# Binding the edge of a bS18 acetyltransferase sheet

The target was an Oxalobacteraceae [ribosomal protein bS18]-alanine N-acetyltransferase. Its site comprised an exposed strand edge and the helices and loops beside it.

Target sequence: MTPADAAALEAAVLARLGVLQLAPMTVDDVDAVVEIENAVYSHPWTRGNFLDSLYSGYQARTLRDEHGQLLGYFLVMLAVDEAHLLNISVAQAHQHQGLGRLLLLHASSGARKLGMRRMLLEVRESNSHAFKVYQQYGFTEIGRRKNYYPAVNNAREGAIVMSLPL

Starting binder, 90 residues: MKVYLNEELRERLVRKLKERGNPAANPLERVFGKVGIEDVDMYAVFPSEEVAVLVISPKGEETEILISGEAVEILREILEKELGKKVEVN

Predicted complex (target, then binder):
């Protein structure tokens, strides 16, 4: 995404929502985060997963509106010179309105400021929508992992591994 | 370009936003009133003509408040008067 594209995205989202707050996730946020997580995913992270992530020092941030309502969040693990986007989520009522790309922008920009050279993520092979969103943002497929994700009936689903240069 | 906001500039911003009935006033007042925020911990950047980001980093972790529209114009006017020059887009 170019600087001009990033500015246009931010302006469009803010024209609709007014004020946005991007802040470090804390333990006090976790109940609201888990509520969204459970509503959005068939195989959500647990409360313990979020708490463990915070205690491990992952780069976790929340996005809230002017009233303090949680709109979305992301978690990034830094490893040497790579940033791993572990979770990125938008509250169901606010999806498809540019917030996912806004969160990607801030996750990738934050990782770049911390000296990371690229951002990595995994996405379910069946999740064509998310794959297109990441591809349009500038991620490229670099590999696949077999049987990475749980699926129905004790089955497993593969993952597409994607990379974004920072 | 980072433009630092001391306590007086923060108070002036909130006051002007309240005078206009701008919805950014209350969230900004809440954030500016938090304990432990020093003048050196808060600055504004302008990624475009339409968007400003207020960065608040007490004790190293950054909270970003993103604003647009009238609130950006008010902020820019306050800062340009204080600096005596235009604030550049970065």

All structures were computed, and each substitution's effect was inferred from the modelled interface, not measured.

Initially, the binder's strand 3 paired with the target's edge, with backbone hydrogen bonds from binder Glu64 to target Leu22 and from binder Leu66 to target Leu20. Binder Val51, Leu66 and Ser68 gathered around target Leu14, while helix 2 of the binder approached target Glu66.

## The paired strand and its surroundings

One would expect the Arg30Ser and Ile65Val variant to bind about as tightly as the start, which remained the running best. Serine gave up a marginal contact between helix 2 and target Glu66. In strand 3, valine grazed target Val19, Leu20 and Gln21 just as isoleucine had, so little changed.

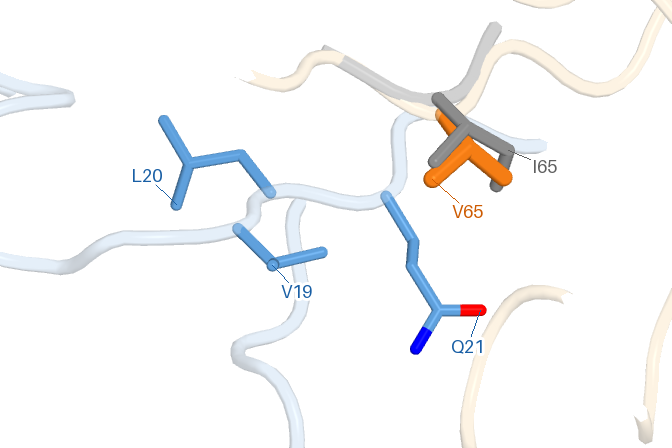
Ile65Val beside target Val19, Leu20 and Gln21, with the old side chain gray, the new one orange and target residues blue. Dashes in these pictures mark polar contacts in a single prediction; the discussion ignores those that don't recur across predictions.

In the model, Glu62Gly with Thr63Glu appeared to compromise binding and was dropped. These strand 3 positions kept their backbone hydrogen bond to target Arg61 and their packing against target Ala23, respectively. The contacts left the decline unexplained, though glycine and glutamate both favor strands less than the residues they replaced.

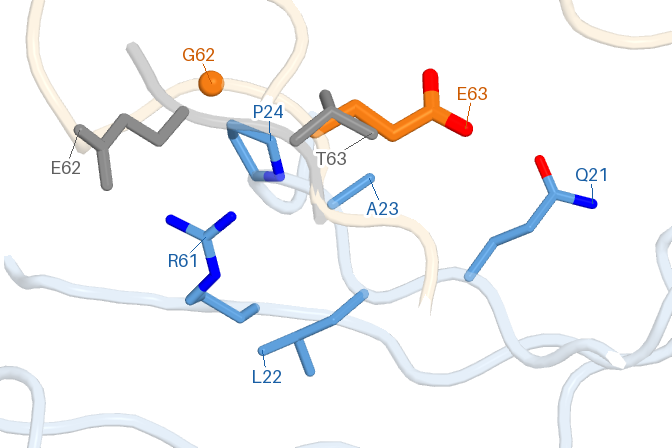
Thr63Glu and Glu62Gly with target Gln21, Leu22, Ala23, Pro24 and Arg61.

Leu9Thr in helix 1 and Asn22Ser in a loop appeared to improve predicted binding, and this variant became the running best. Neither position touched the target consistently, before or after. Binder Ser68 gained hydrogen bonds to the backbone of target Gly18, while binder Val51 left target Glu10, suggesting an indirect adjustment of the fit.

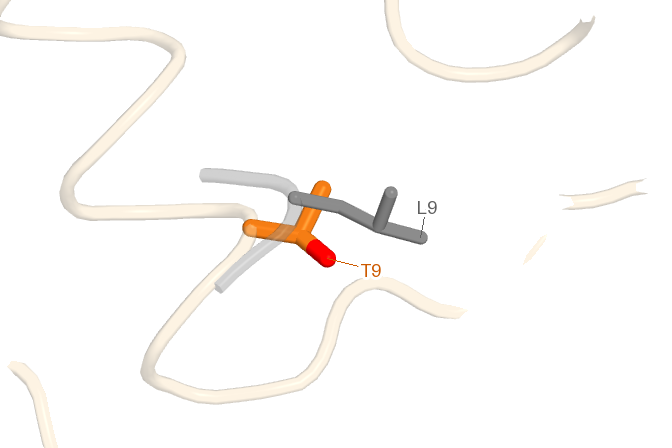
Leu9Thr, with no target residue near enough to show.

The Asn26Asp and Leu66Phe variant would be expected to bind more weakly, and it was set aside. In strand 3, phenylalanine kept leucine's contacts and also reached target Glu10 and His106. In helix 2, aspartate lost a faint contact with target Glu66, and binder Arg30 lost hydrogen bonds to target Gln21 and Asp65. Ring bulk or repulsion between acids may have disturbed the helix's placement.

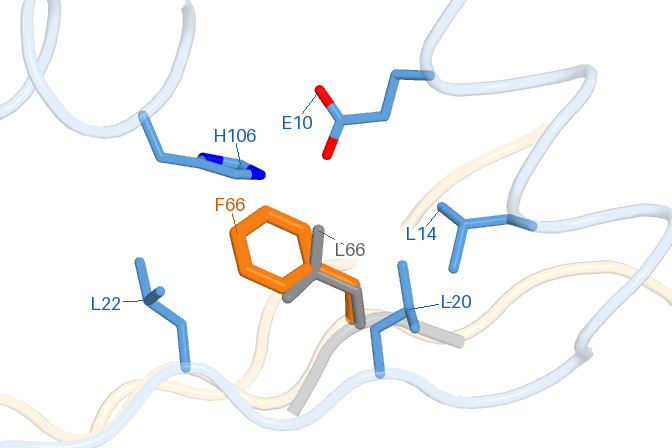
Leu66Phe among target Glu10, Leu14, Leu20, Leu22 and His106.

## The ends of strand 3

Computationally, Glu62Arg with Ser68Arg appeared to compromise binding severely and was discarded. Binder Glu62 had hydrogen-bonded through its backbone to target Arg61, and loop residue Ser68 had nestled against target Leu14 and Gly18. The variant could not be placed reliably. Arginine might have been repelled at the first site or too large for the second.

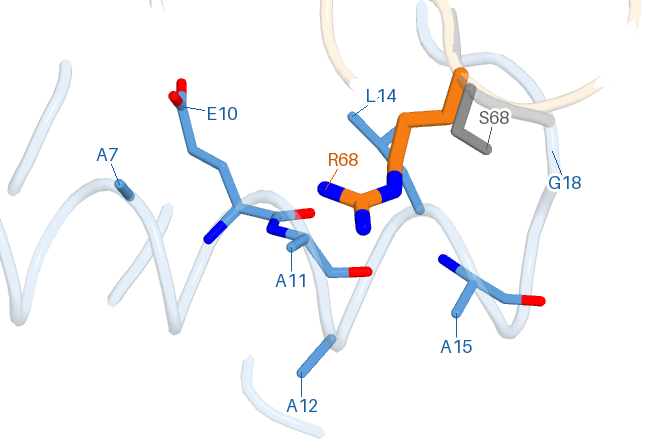
Ser68Arg, with the variant overlaid on the earlier pose, near target Glu10, Ala11, Leu14, Ala15 and Gly18.

Glu50Ala with Glu61Gln appeared to impair predicted binding greatly and was not kept. The loop alanine packed against target Ala7 and Ala11, where glutamate had only brushed Ala11. In strand 3, glutamine lost the contact with target Pro24, and binder Ser68 lost its hydrogen bond to target Leu14. The binder seemed to have shifted toward the target helix at the expense of both strand ends.

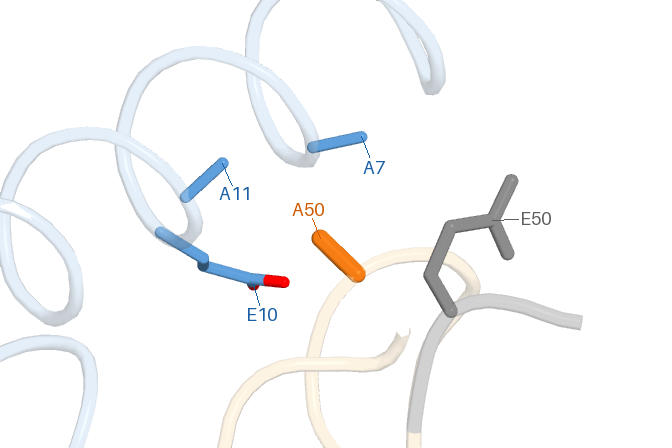
Glu50Ala near target Ala7, Glu10 and Ala11, with the old binder overlaid on the new pose.

One would expect the Lys16Leu and Ile67Met variant to bind more tightly, and it became the running best. Position 16, in helix 1, stayed off the interface. In strand 3, methionine skimmed target Leu14, Gly18 and Val19, as isoleucine had. New packing arose elsewhere, between binder Pro27 and target Val19 and between binder Leu66 and target Glu10, perhaps reflecting a closer fit.

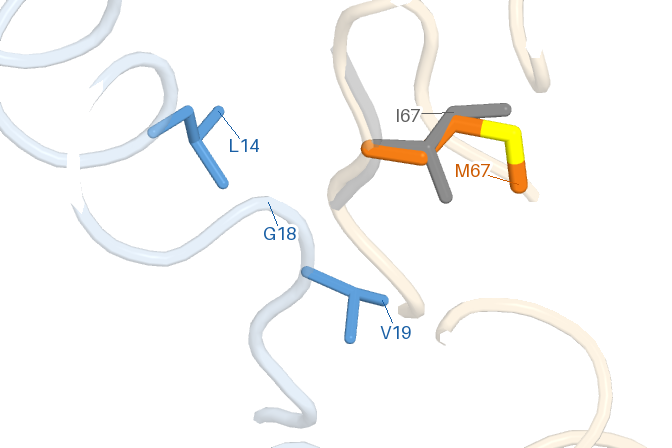
Ile67Met beside target Leu14, Gly18 and Val19.

## Helix 2 and the strand beside it

In the model, Pro23Lys with Asn26Arg, both in helix 2, appeared neutral and was not adopted. Lysine kept proline's packing against target Glu66, added a salt bridge to it and reached target Val19. Arginine hydrogen-bonded to target His67, replacing asparagine's bond to the Glu66 backbone. Exposed charge pairs often gain little over solvation, and binder Pro27 also lost contact with target Gln21.

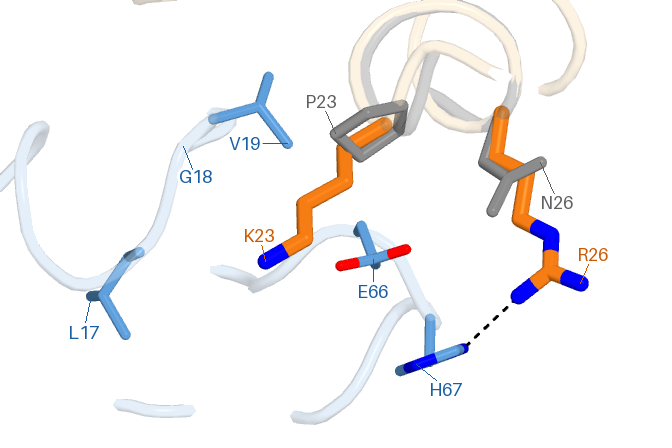
Pro23Lys and Asn26Arg near target Val19, Glu66 and His67.

Glu64Ile with Ile65Trp appeared to weaken predicted binding sharply and was dropped. Isoleucine kept the backbone pairing with target Leu22 and packed against it, while tryptophan pressed on target Val19 and Gln21, previously only grazed. However, binder Pro27 lost both those partners, and binder Arg30 lost its bond to target Gln21. The large ring may have wedged helix 2 away.

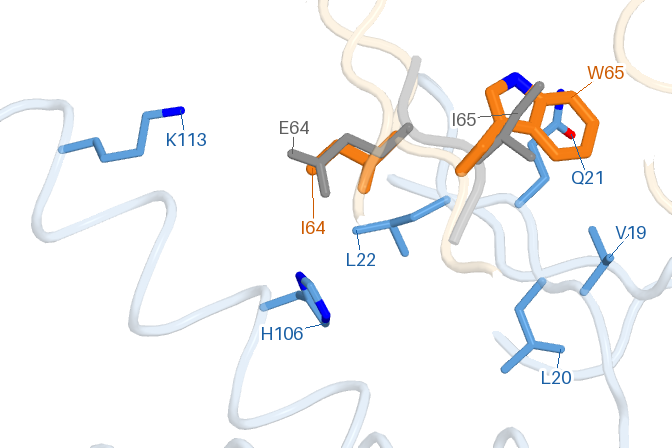
Glu64Ile and Ile65Trp with target Val19, Leu20, Gln21, Leu22, His106 and Lys113.

The Glu61Asn and Ser68Phe variant would be expected to bind far more weakly, and it was discarded. Binder Glu61 had engaged target Pro24, Gln59 and Arg61, the last through a salt bridge, while binder Ser68 had hydrogen-bonded to target Leu14 and Gly18. Neither replacement held a contact, and the binder adopted a different pose. Phenylalanine plausibly could not fit where serine had.

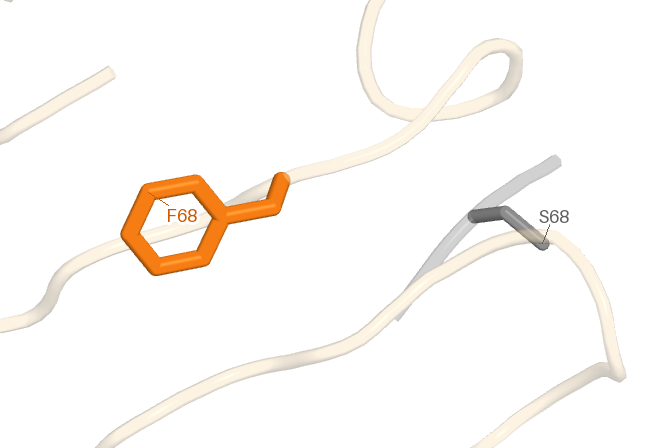
Ser68Phe, with the old binder overlaid on the new pose and no target residue near enough to show.

Computationally, Glu61Leu with Ile65Leu appeared neutral, leaving the running best unchanged. Leu61 kept the packing against target Pro24 without the polar bonds, suggesting that the salt bridge was dispensable. Leu65 packed more firmly on target Val19 and Gln21, perhaps offsetting the hydrogen bonds that binder Arg30 lost.

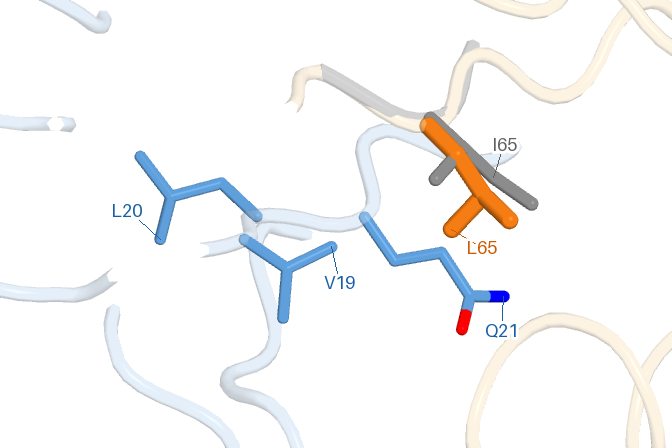
Ile65Leu against target Val19, Leu20 and Gln21.

## The periphery and the central pairing

Glu11Lys in helix 1 and Pro58Asp in strand 2 appeared to improve predicted binding, and both were carried forward in a new running best. Neither position contacted the target steadily in either form, so the contacts did not explain the gain. An effect on the binder's own fold was possible.

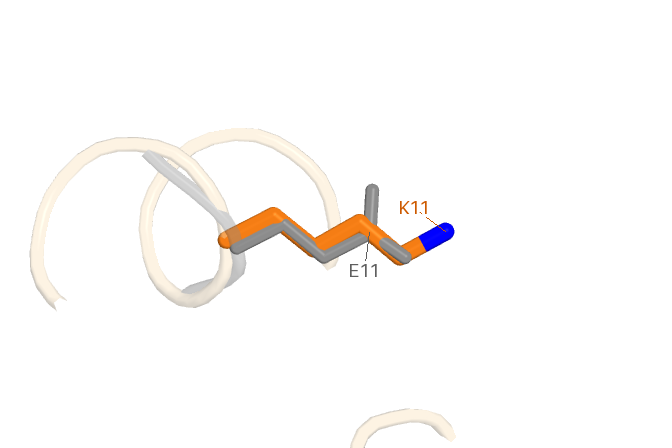
Glu11Lys, with no target residue near enough to show.

One would expect the Ala24Phe and Glu64Asp variant to bind much more weakly, and it was set aside. In helix 2, phenylalanine turned a slight touch on target Val19 into packing. The shorter aspartate kept its backbone bond to target Leu22 but lost the packing there. Binder Pro23, Pro27 and Arg30 also lost contacts, so the ring may have displaced the helix.

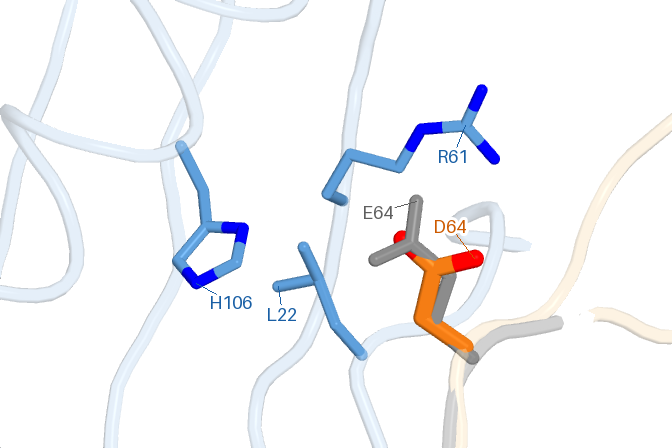
Glu64Asp near target Leu22, Arg61 and His106.

In the model, Pro27Gly with Ile65Val appeared to compromise binding and was dropped. Glycine replaced proline's packing against target Gln21 with a backbone hydrogen bond, and binder Thr63 also lost its packing there. Valine again only skimmed the target strand. Its earlier tolerance pointed toward the flexible glycine in helix 2 as the cause, without isolating it.

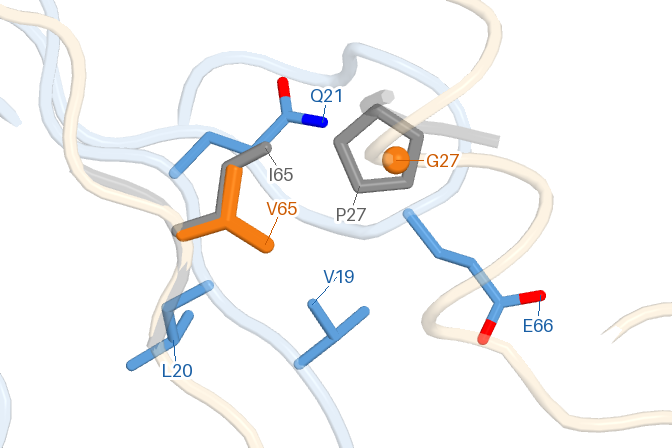
Pro27Gly and Ile65Val with target Val19, Leu20, Gln21 and Glu66.

Thr63Met with Ile65Ser appeared to impair predicted binding severely and was not kept. Threonine had packed against target Gln21 and Ala23, and isoleucine had brushed target Val19 and Leu20. No dependable placement emerged for the variant. Removing two strand-favoring, β-branched residues together may have loosened strand 3.

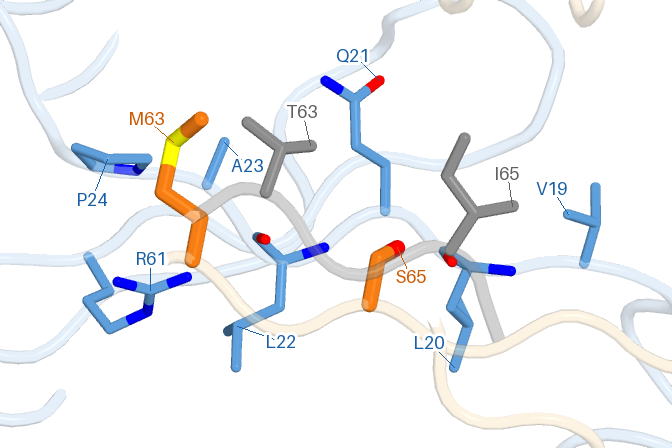
Thr63Met and Ile65Ser, with the variant overlaid on the earlier pose, along target Val19 to Pro24 and Arg61.

The Glu61Asp and Ser68Thr variant would be expected to bind about as tightly as the running best, which was retained. Aspartate still packed against target Pro24. Threonine lost the hydrogen bond to target Leu14 but packed against it and target Gly18, keeping the backbone bond to the latter. There was apparently room for an extra methyl group.

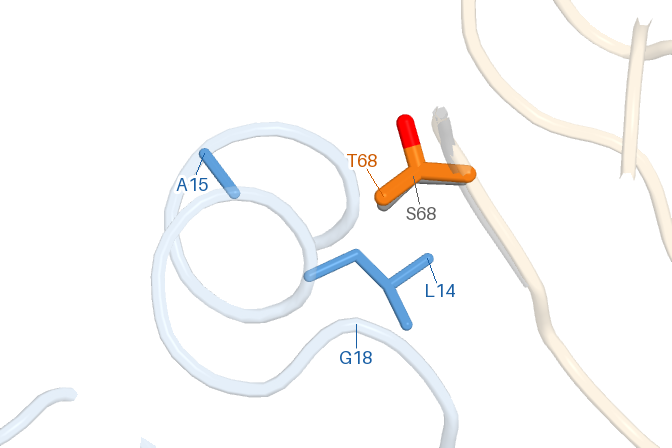
Ser68Thr beside target Leu14, Ala15 and Gly18.

Computationally, Val45Phe with Met67Pro appeared to compromise binding badly and was discarded. In strand 1, phenylalanine just reached target Lys113, where valine had made no contact. Proline lost methionine's light contacts with target Gly18 and Val19, and binder Pro27 and Arg30 released target Gln21. Proline's constrained backbone may have distorted strand 3, though the added ring could also have contributed.

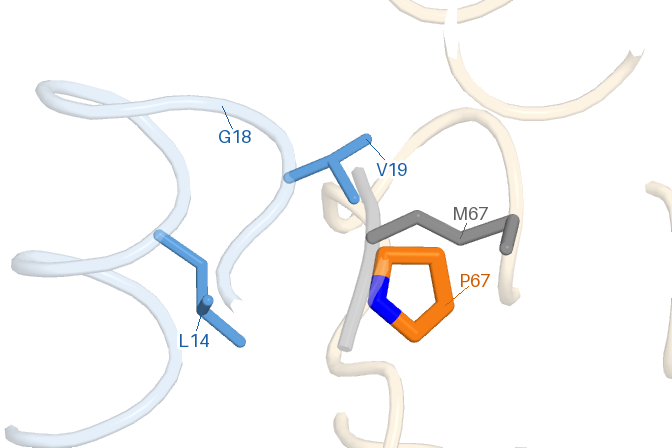
Met67Pro near target Leu14, Gly18 and Val19.

## What the target wanted

The best design carried Leu9Thr, Glu11Lys, Lys16Leu, Asn22Ser, Pro58Asp and Ile67Met. It was predicted to bind far better than the start, with a confidently modelled interface.

Final sequence: MKVYLNEETRKRLVRLLKERGSPAANPLERVFGKVGIEDVDMYAVFPSEEVAVLVISDKGEETEILMSGEAVEILREILEKELGKKVEVN

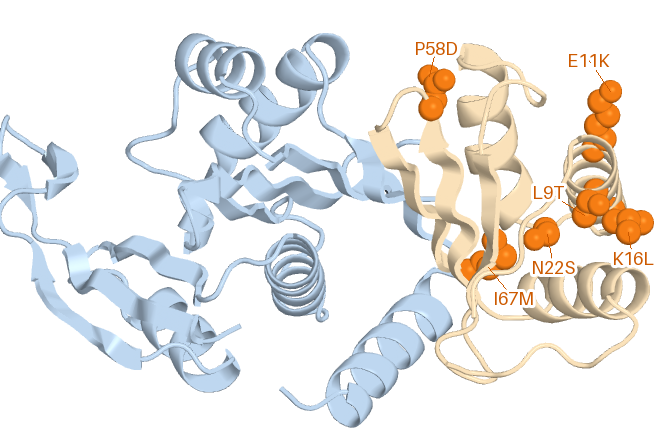
The final complex, with the target pale blue, the binder pale orange and side chains changed from the start as orange spheres.

The predictions favored preserving strand 3, with binder Glu62, Glu64, Leu66 and Ser68 bonding through their backbones to target Arg61, Leu22, Leu20 and Gly18. Around target Leu14, they favored aliphatic Val51 and Leu66 and a small serine or threonine at binder position 68. Along the strand, they favored Thr63, the reach of Glu64 and a medium aliphatic residue at 65. Position 61 tolerated glutamate, aspartate or leucine, each touching target Pro24. In helix 2, binder Pro27 and Arg30 held target Gln21, with binder Pro23 against target Val19 and Glu66.

The predictions disfavored variants with bulk at binder positions 24, 65, 66 or 68, glycine at 27 or 62, or proline at 67, although paired substitutions left individual blame uncertain. Extra local contacts often came with losses elsewhere, and every predicted gain came from positions that touched the target lightly or not at all.